# Fitting a nanobody to a PIN domain nuclease

The site on this target posed a mixed chemical problem. Hydrophobic side chains lay beside charged ones, and glycine-containing loops offered mostly backbone. A binder had to cover the nonpolar surface while accommodating the polar groups around it. The target was the PIN domain nuclease of a toxin-antitoxin system from the Bacteroidota/Chlorobiota group.

Target sequence: MPFLLDTHTFIWFINGDPNLPKGVIKEIQSLKNQCFISIASIWEIAIKSKLGKLSFSGGFDKLEEFLTENQIEILPITFNHIQTLNELDFQHRDPFDRILIAQGISEKITILTMDQNFKLYNVTVLW

Starting nanobody: EVQLVESGGGVVQPGGSLRLSCVASRIDFEFSALAWYRQTPGNQRDWLATINFLGNTNYADSVKGRFTVSRDNAKNTVYLQMNSLRPEDTALYYCRDQNKGYWGQGTLVTVSS

Predicted complex (target, then binder):
């Protein structure tokens, strides 16, 4: 089953945050699932790291190896994703969340997120 | 399969120090986030500290300033340096691979008054 991690879930996974539920970890690690992280989430992480809001100094080269070791693929942004994004209501203002929602809708991928605001849109979420 | 083995537990007086070790058996150790937990009888395992694959650390308020987590990737080992130990630190201490969810067997720390 394909899953798209939201940025917060991915950061918790990178950091080994104790608040990441066992059920979510099991889904990420299951060989029957394909886990994705959006290139938009990678961009958001780069911004947060540069602003000092995420300790990730020197980590971008290692991030690609981390993804490989955990069998997480990068999901690129396509024109179809942008078309879907352009049709979303402005219920939610975070541009990074909005593109993740658009990717989830367009690709019919379930998003692993604790954020209840994702439920305002026609996308499946799991937590 | 990741296998985690803790060691270094023992009996220590209040105010004393101990260093716990956890050795992982897999090469992907350098890309794992590793954590220490502890458990008293009848209670859930309490999170204490985590060190991510880049060496960044985070601590529970109850141990901040007294405990230090570190890693040695060449030895596939994560450490917990425990200083200023108190009787309430008496527990079974576990290390955990936070990405894969594996637990070690635990090592017992007893702080006797």
């Amino acid at each position: 089953m394909p899953f798209l991690l939201d940025t917060h879930t991915f950061i918790w996974f990178i950091n080994g945050d104790p608040n990441l539920p066992k059920g979510v970890i099991k889904e990420i690690q299951s060989l029957k699932n394909q886990c994705f992280i959006s290139i938009a989430s990678i961009w958001e992480i780069a911004i947060k790291s540069k602003l000092g809001k995420l300790s990730f100094s020197g980590g971008f080269d290692k991030l690609e190896e981390f993804l490989t070791e955990n069998q997480i693929e990068i999901l690129p942004i396509t024109f179809n994703h942008i078309q879907t994004l352009n049709e979303l209501d402005f219920q939610h203002r975070d541009p990074f969340d909005r593109i993740l929602i658009a990717q989830g809708i367009s690709e019919k991928i379930t998003i692993l997120t604790m954020d209840q605001n994702f439920k305002l849109y026609n996308v499946t979420v799991l937590w | 399969e990741v296998q985690l083995v803790e060691s270094g537990g023992g009996v220590v007086q209040p105010g004393g120090s101990l260093r716990l070790s956890c050795v992982a058996s897999r090469i992907d150790f350098e890309f794992s986030a590793l954590a220490w937990y502890r458990q008293t009888p009848g209670n859930q395992r309490d999170w204490l500290a985590t060190i991510n694959f880049l060496g960044n650390t985070n601590y529970a308020d109850s141990v901040k300033g007294r405990f230090t987590v570190s890693r040695d990737n060449a030895k596939n080992t994560v450490y917990l340096q425990m200083n200023s130990l108190r009787p309430e630190d008496t527990a079974l201490y576990y290390c955990r691979d936070q990405n894969k969810g594996y637990w070690g067997q635990g090592t017992l720390v007893t702080v006797s008054s």

Nothing here was made or tested, so all structures and binding effects are predictions. Residues are numbered sequentially along each chain, without an antibody numbering scheme. Each round modified the best design so far, called the incumbent.

## Round 1: D28N + N99Q

Here D28N + N99Q raised predicted binding. In the binder's CDR1, D28 had sat near the like charge of target E69, whereas neutral N28 packed against it. In CDR3, the longer Q99 kept the contacts with target F13 and Q29, added a hydrogen bond to the I14 backbone and reached F66. Either relief of repulsion or extra reach could have helped, and both replacements were carried forward.

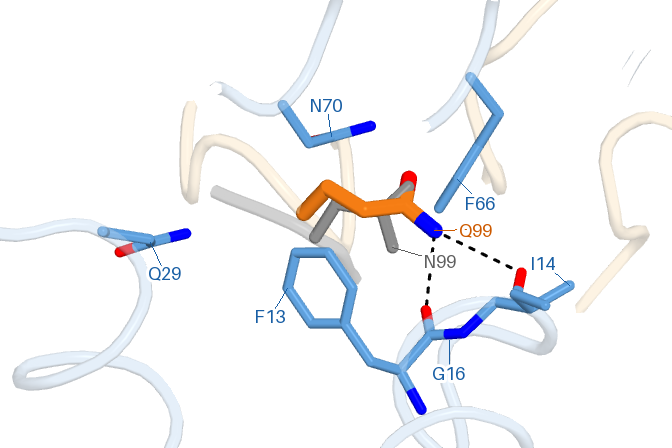
N99Q near target F13, I14, Q29 and F66, with the old side chain gray, the new one orange and target residues blue, as in all close-ups. The close-ups each come from a single predicted structure, whose polar contacts are dashed; the text follows the consensus of the predictions, so the two can differ.

## Round 2: Q98I

Predicted affinity following Q98I turned out much lower. Q98, in CDR3, had rested on target G16 and hydrogen-bonded to its backbone. The variant had no reliable bound structure, perhaps because an isoleucine side chain cannot make that bond.

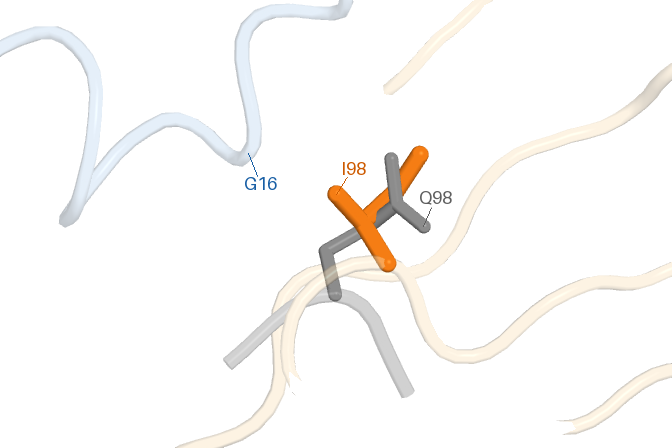
Q98I beside target G16.

## Round 3: T50H + F53S

One would expect the T50H + F53S variant to bind far more weakly than the incumbent. In CDR2, T50 had touched target G16, and F53 had lain against I14, K62 and F66. No convincing complex emerged. Added bulk at one position and a lost ring at the other were both plausible causes.

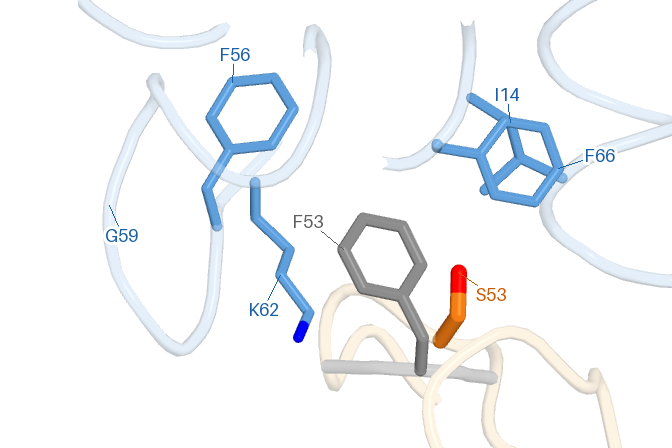
F53S near target I14, K62 and F66.

## Round 4: F31L

When F31L was introduced, modelled binding improved. In CDR1, phenylalanine had contacted target K62, E65 and F66. Leucine lay against E65, F66 and E69, and binder K100 gained a salt bridge to E69. The smaller hydrophobic side chain may have let the neighbouring loops settle better. This variant became the incumbent.

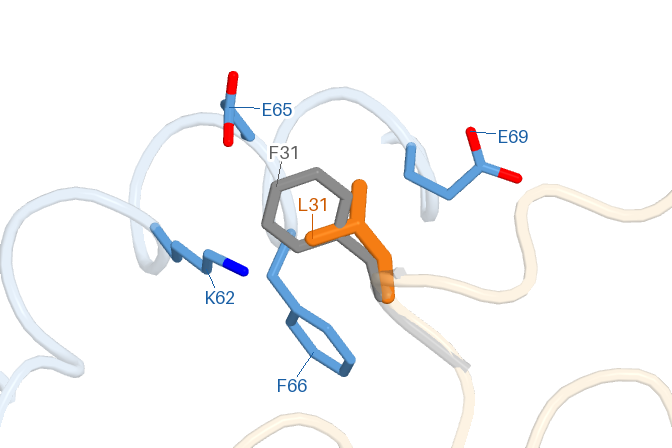
F31L among target K62, E65, F66 and E69.

## Round 5: L31T

L31T made the binder a poorer predicted partner for the target. Threonine still touched target E65 and F66 but lost E69. Binder N28 gained a hydrogen bond to E65, which apparently did not make up for the shorter, more polar side chain.

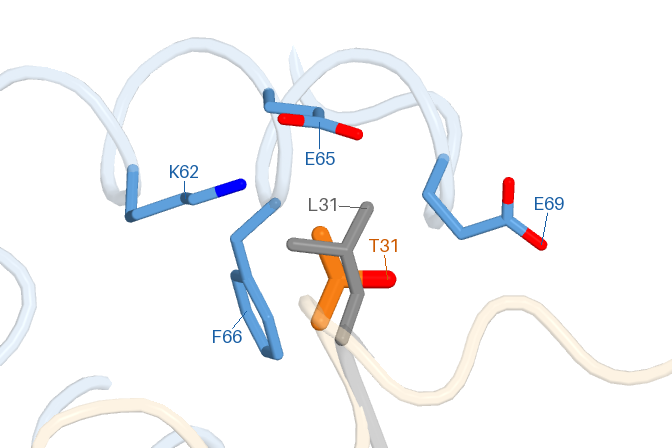
L31T among target K62, E65, F66 and E69.

## Round 6: T50R

What T50R did was sharply reduce predicted binding. Threonine had fitted against target G16, while the arginine variant could not be placed reliably. A long, charged side chain probably had too little room so close to the target's backbone.

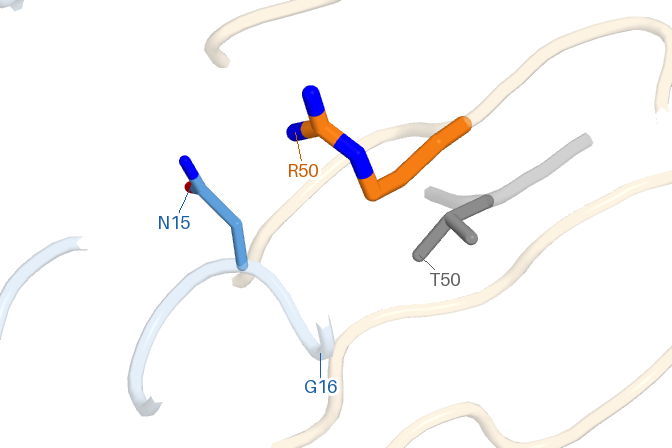
T50R near target N15 and G16.

## Round 7: L54F + Q99H

Here L54F + Q99H greatly lowered predicted binding. In CDR2, L54 had touched target F56 and G59. F54 instead met I14, F56 and L63, with backbone hydrogen bonds involving S55 and S57. H99 lost glutamine's bond to target I14. Elsewhere, binder T50 left G16, and K100 lost its hydrogen bond and salt bridge to E69. The interface seemed to have shifted, but this round could not show which replacement was responsible.

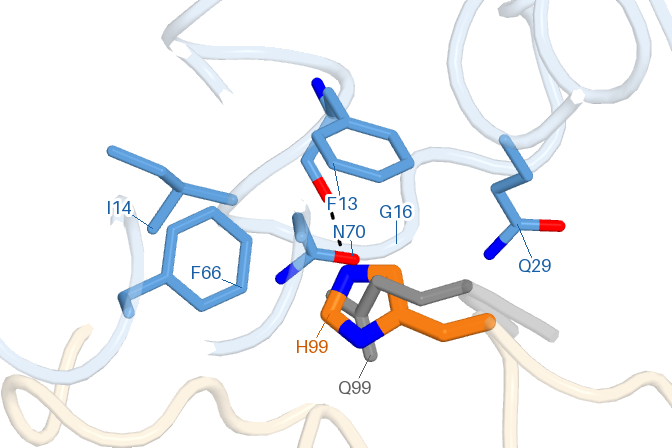
Q99H near target F13, I14, Q29 and F66.

## Round 8: T50D

Computed affinity following T50D turned out far lower, and no dependable complex was found. Aspartate is close to threonine in size, so crowding seemed an incomplete explanation. Burying a charge against target G16 was probably costly too.

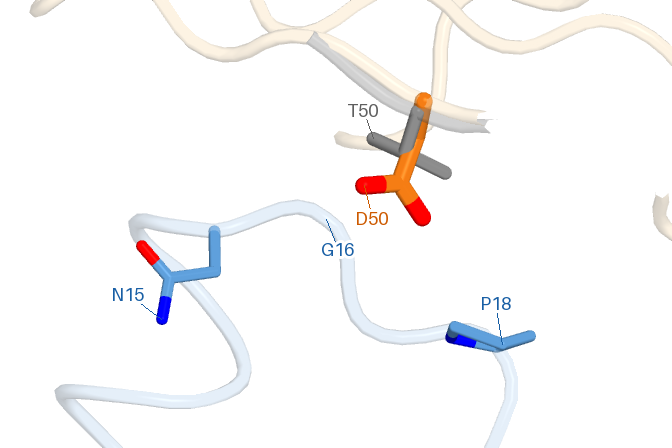
T50D, laid onto the earlier design's pose, near target N15, G16 and P18.

## Round 9: T50A + N56Y

One would expect T50A + N56Y to loosen binding greatly. A50 only grazed target N15 and G16. In CDR2, N56 had hydrogen-bonded to the backbone of target S55, whereas Y56 lay against N15. Binder K100 also lost its salt bridge. Alanine may have underfilled its space, though the tyrosine could equally have disturbed the fit.

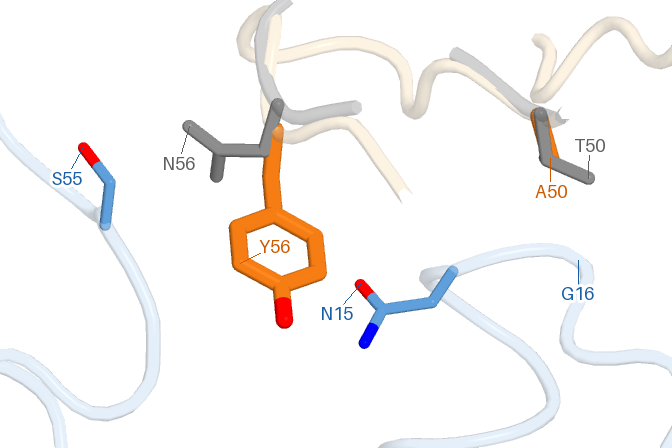
T50A + N56Y near target N15, G16 and S55.

## Round 10: L31G

When L31G was introduced, predicted binding weakened severely. Leucine had covered target E65, F66 and E69, but glycine scarcely reached F66. Together with the threonine result, this suggested that the position needed a substantial nonpolar side chain.

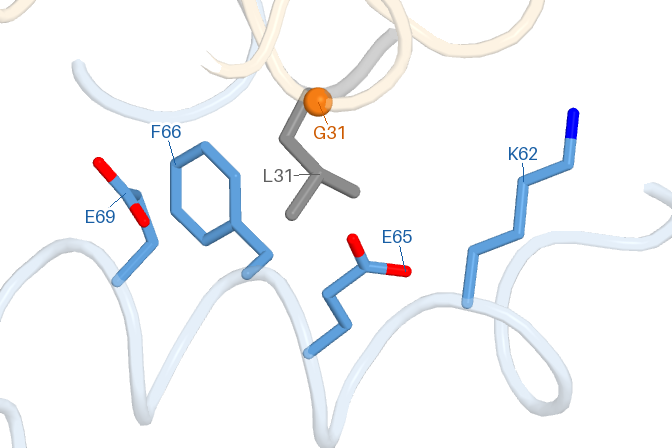
L31G among target K62, E65, F66 and E69.

## Round 11: F53V + L54G

F53V + L54G made the nanobody bind far worse in the model. V53 only brushed target I14 and F66, and G54 gave up F56 and G59 for a faint contact with S57. Binder T50, Q99 and K100 also lost contacts. Shrinking both side chains probably removed hydrophobic support for the wider interface.

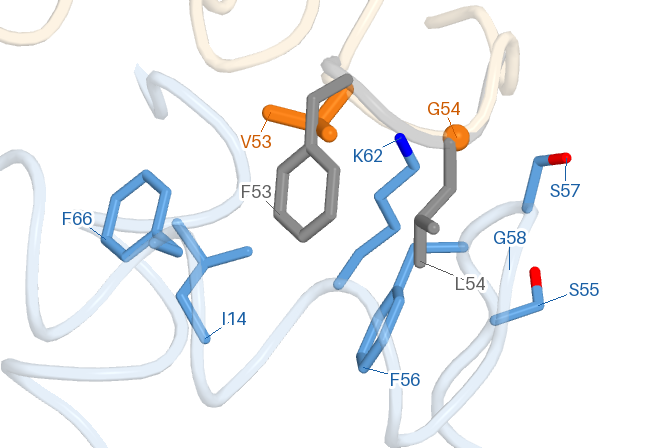
F53V + L54G near target I14, F56, S57 and F66.

## Round 12: N52V

What N52V did was cut predicted binding drastically. In CDR2, N52 had both packed against target N15 and hydrogen-bonded to it. Valine, similar in size but branched and nonpolar, gave no trustworthy complex, suggesting that the amide mattered.

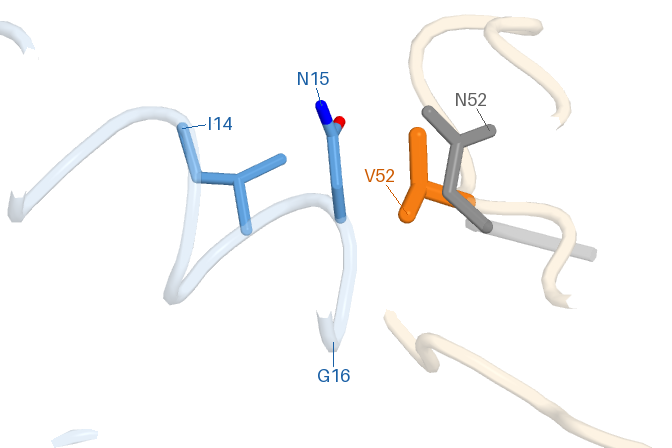
N52V near target I14, N15 and G16.

## Round 13: F53D

Here F53D lowered predicted binding steeply, leaving no credible bound arrangement. The ring had covered target I14, K62 and F66. Although aspartate might in principle pair with the lysine, this largely nonpolar patch appeared to need a large hydrophobic partner.

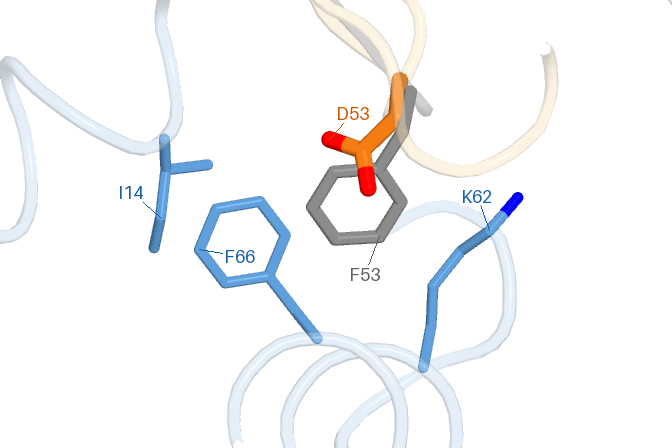
F53D beside target I14, K62 and F66.

## Round 14: N56S

Predicted affinity following N56S turned out essentially unchanged. Asparagine's hydrogen bond to the target S55 backbone disappeared, and serine made no lasting contact. That bond evidently contributed little, perhaps because water could replace it. The incumbent kept N56.

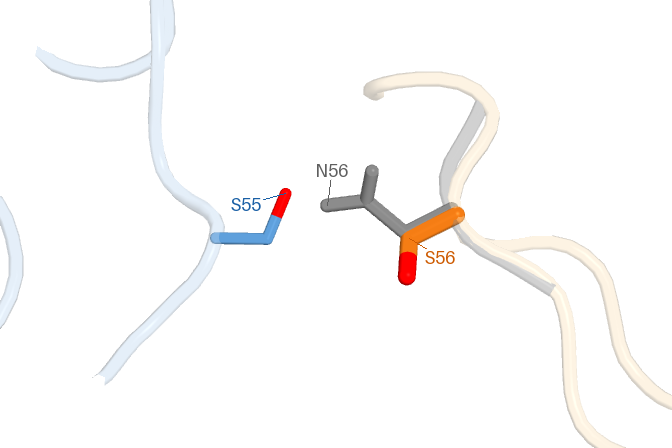
N56S beside target S55.

## Round 15: L31D + Q98L

One would expect the L31D + Q98L variant to bind much less tightly. It had no reliable placement on the target. Aspartate put a negative charge where leucine had touched target E65 and E69, while L98 lacked the amide that had bonded to G16. Either could have been enough.

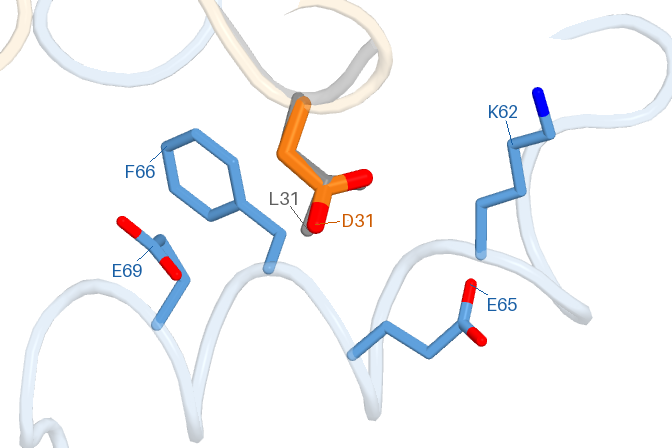
L31D, laid onto the earlier design's pose, near target K62, E65, F66 and E69.

## Round 16: N56D + Q99H

When N56D + Q99H was introduced, modelled binding weakened. D56 touched and hydrogen-bonded to target S55, replacing asparagine's bond to its backbone. H99 again lacked the bond to target I14, and binder K100 again lost its links to E69. The recurrence from round 7 cast suspicion on histidine, although it was never tried alone.

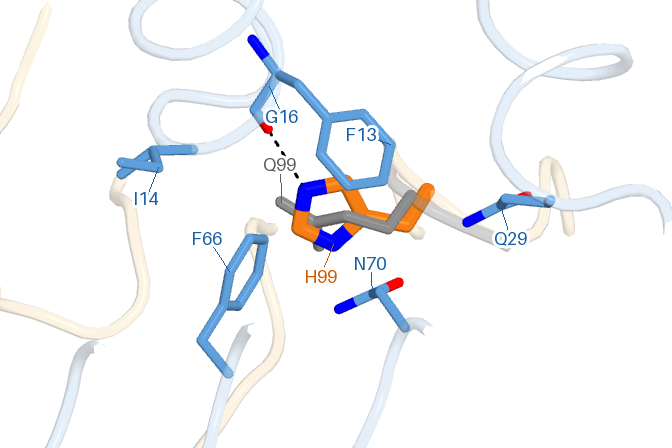
Q99H near target F13, I14, Q29 and F66.

## Round 17: F53K + Q99K

F53K + Q99K made predicted binding far worse, and the complex could not be modelled with confidence. Both original side chains had touched target F66, and Q99 had also bonded to the F13 and I14 backbone. Positive charges probably suited this surface poorly, but their effects could not be separated.

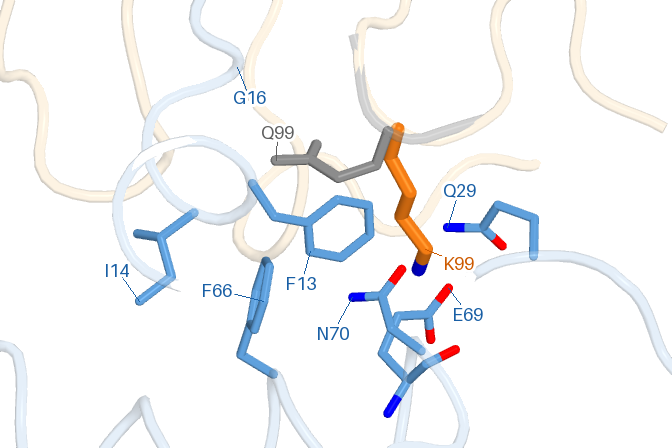
Q99K, laid onto the earlier design's pose, near target F13, I14, Q29 and F66.

## Round 18: L54F

What L54F did was boost predicted binding. Phenylalanine kept leucine's contacts with target F56 and G59 and added G58, while binder F53 also reached G59. A flat ring plausibly suited the exposed backbone of these glycines. The loss in round 7 therefore seemed to stem from Q99H or from the combination. This variant became the incumbent.

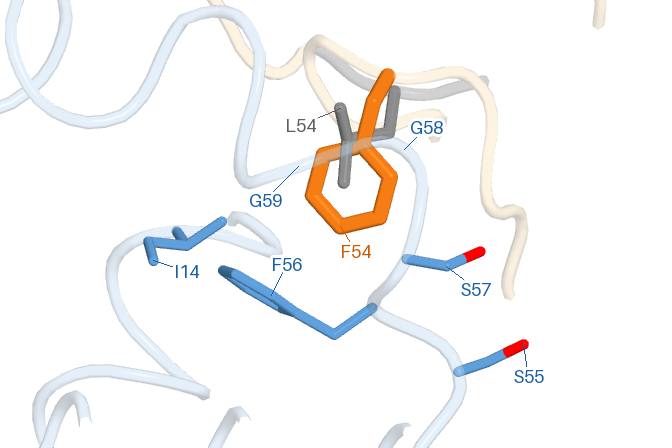
L54F against target F56, G58 and G59.

## Round 19: F54W

Here F54W lowered predicted binding. Tryptophan kept target F56 and G58, reached I14 and hydrogen-bonded with S57 and G59. However, binder L31 lost K62, F53 lost G59, and N56 lost its bond to S55. The larger ring appeared to make its contacts by displacing its neighbours.

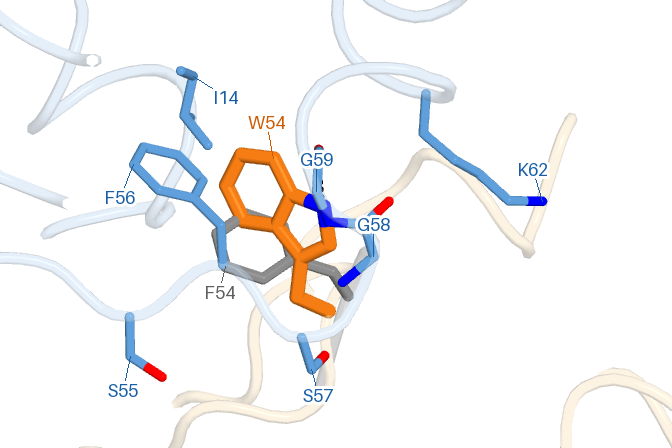
F54W near target I14, F56, S57, G58 and G59.

## The final design

The best design overall came from round 18 and carried D28N + F31L + L54F + N99Q. It was predicted to bind far better than the starting nanobody, with a confidently modelled interface.

Final sequence: EVQLVESGGGVVQPGGSLRLSCVASRINFELSALAWYRQTPGNQRDWLATINFFGNTNYADSVKGRFTVSRDNAKNTVYLQMNSLRPEDTALYYCRDQQKGYWGQGTLVTVSS

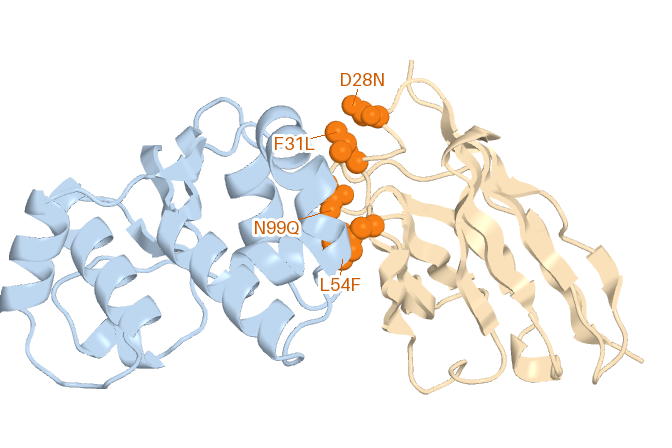
The final complex, with the target pale blue, the binder pale orange and side chains that differ from the start as orange spheres.

## What this target wants from a binder

The predictions favored a hydrophobic core of well-matched size: binder L31 against the helix bearing target E65 and F66, F53 over I14 and F66, and F54 on F56, G58 and G59. Leucine outperformed both larger and smaller residues at 31, and phenylalanine did better than leucine or tryptophan at 54.

Along the target's F13 to G16 stretch, they favored neutral polar side chains: compact T50 against G16, and the amides of N52, Q98 and Q99 as hydrogen-bond partners. Near target E69, the preferred design paired neutral N28 with positive K100, although the evidence for N28 and Q99 came from a joint replacement. Binder position 56 tolerated serine.

The predictions argued against charge at binder positions 50 and 53, nonpolar replacements for the amides at 52 and 98, and stripping down the hydrophobic core. They also disfavored new contacts that came at the expense of the surrounding fit.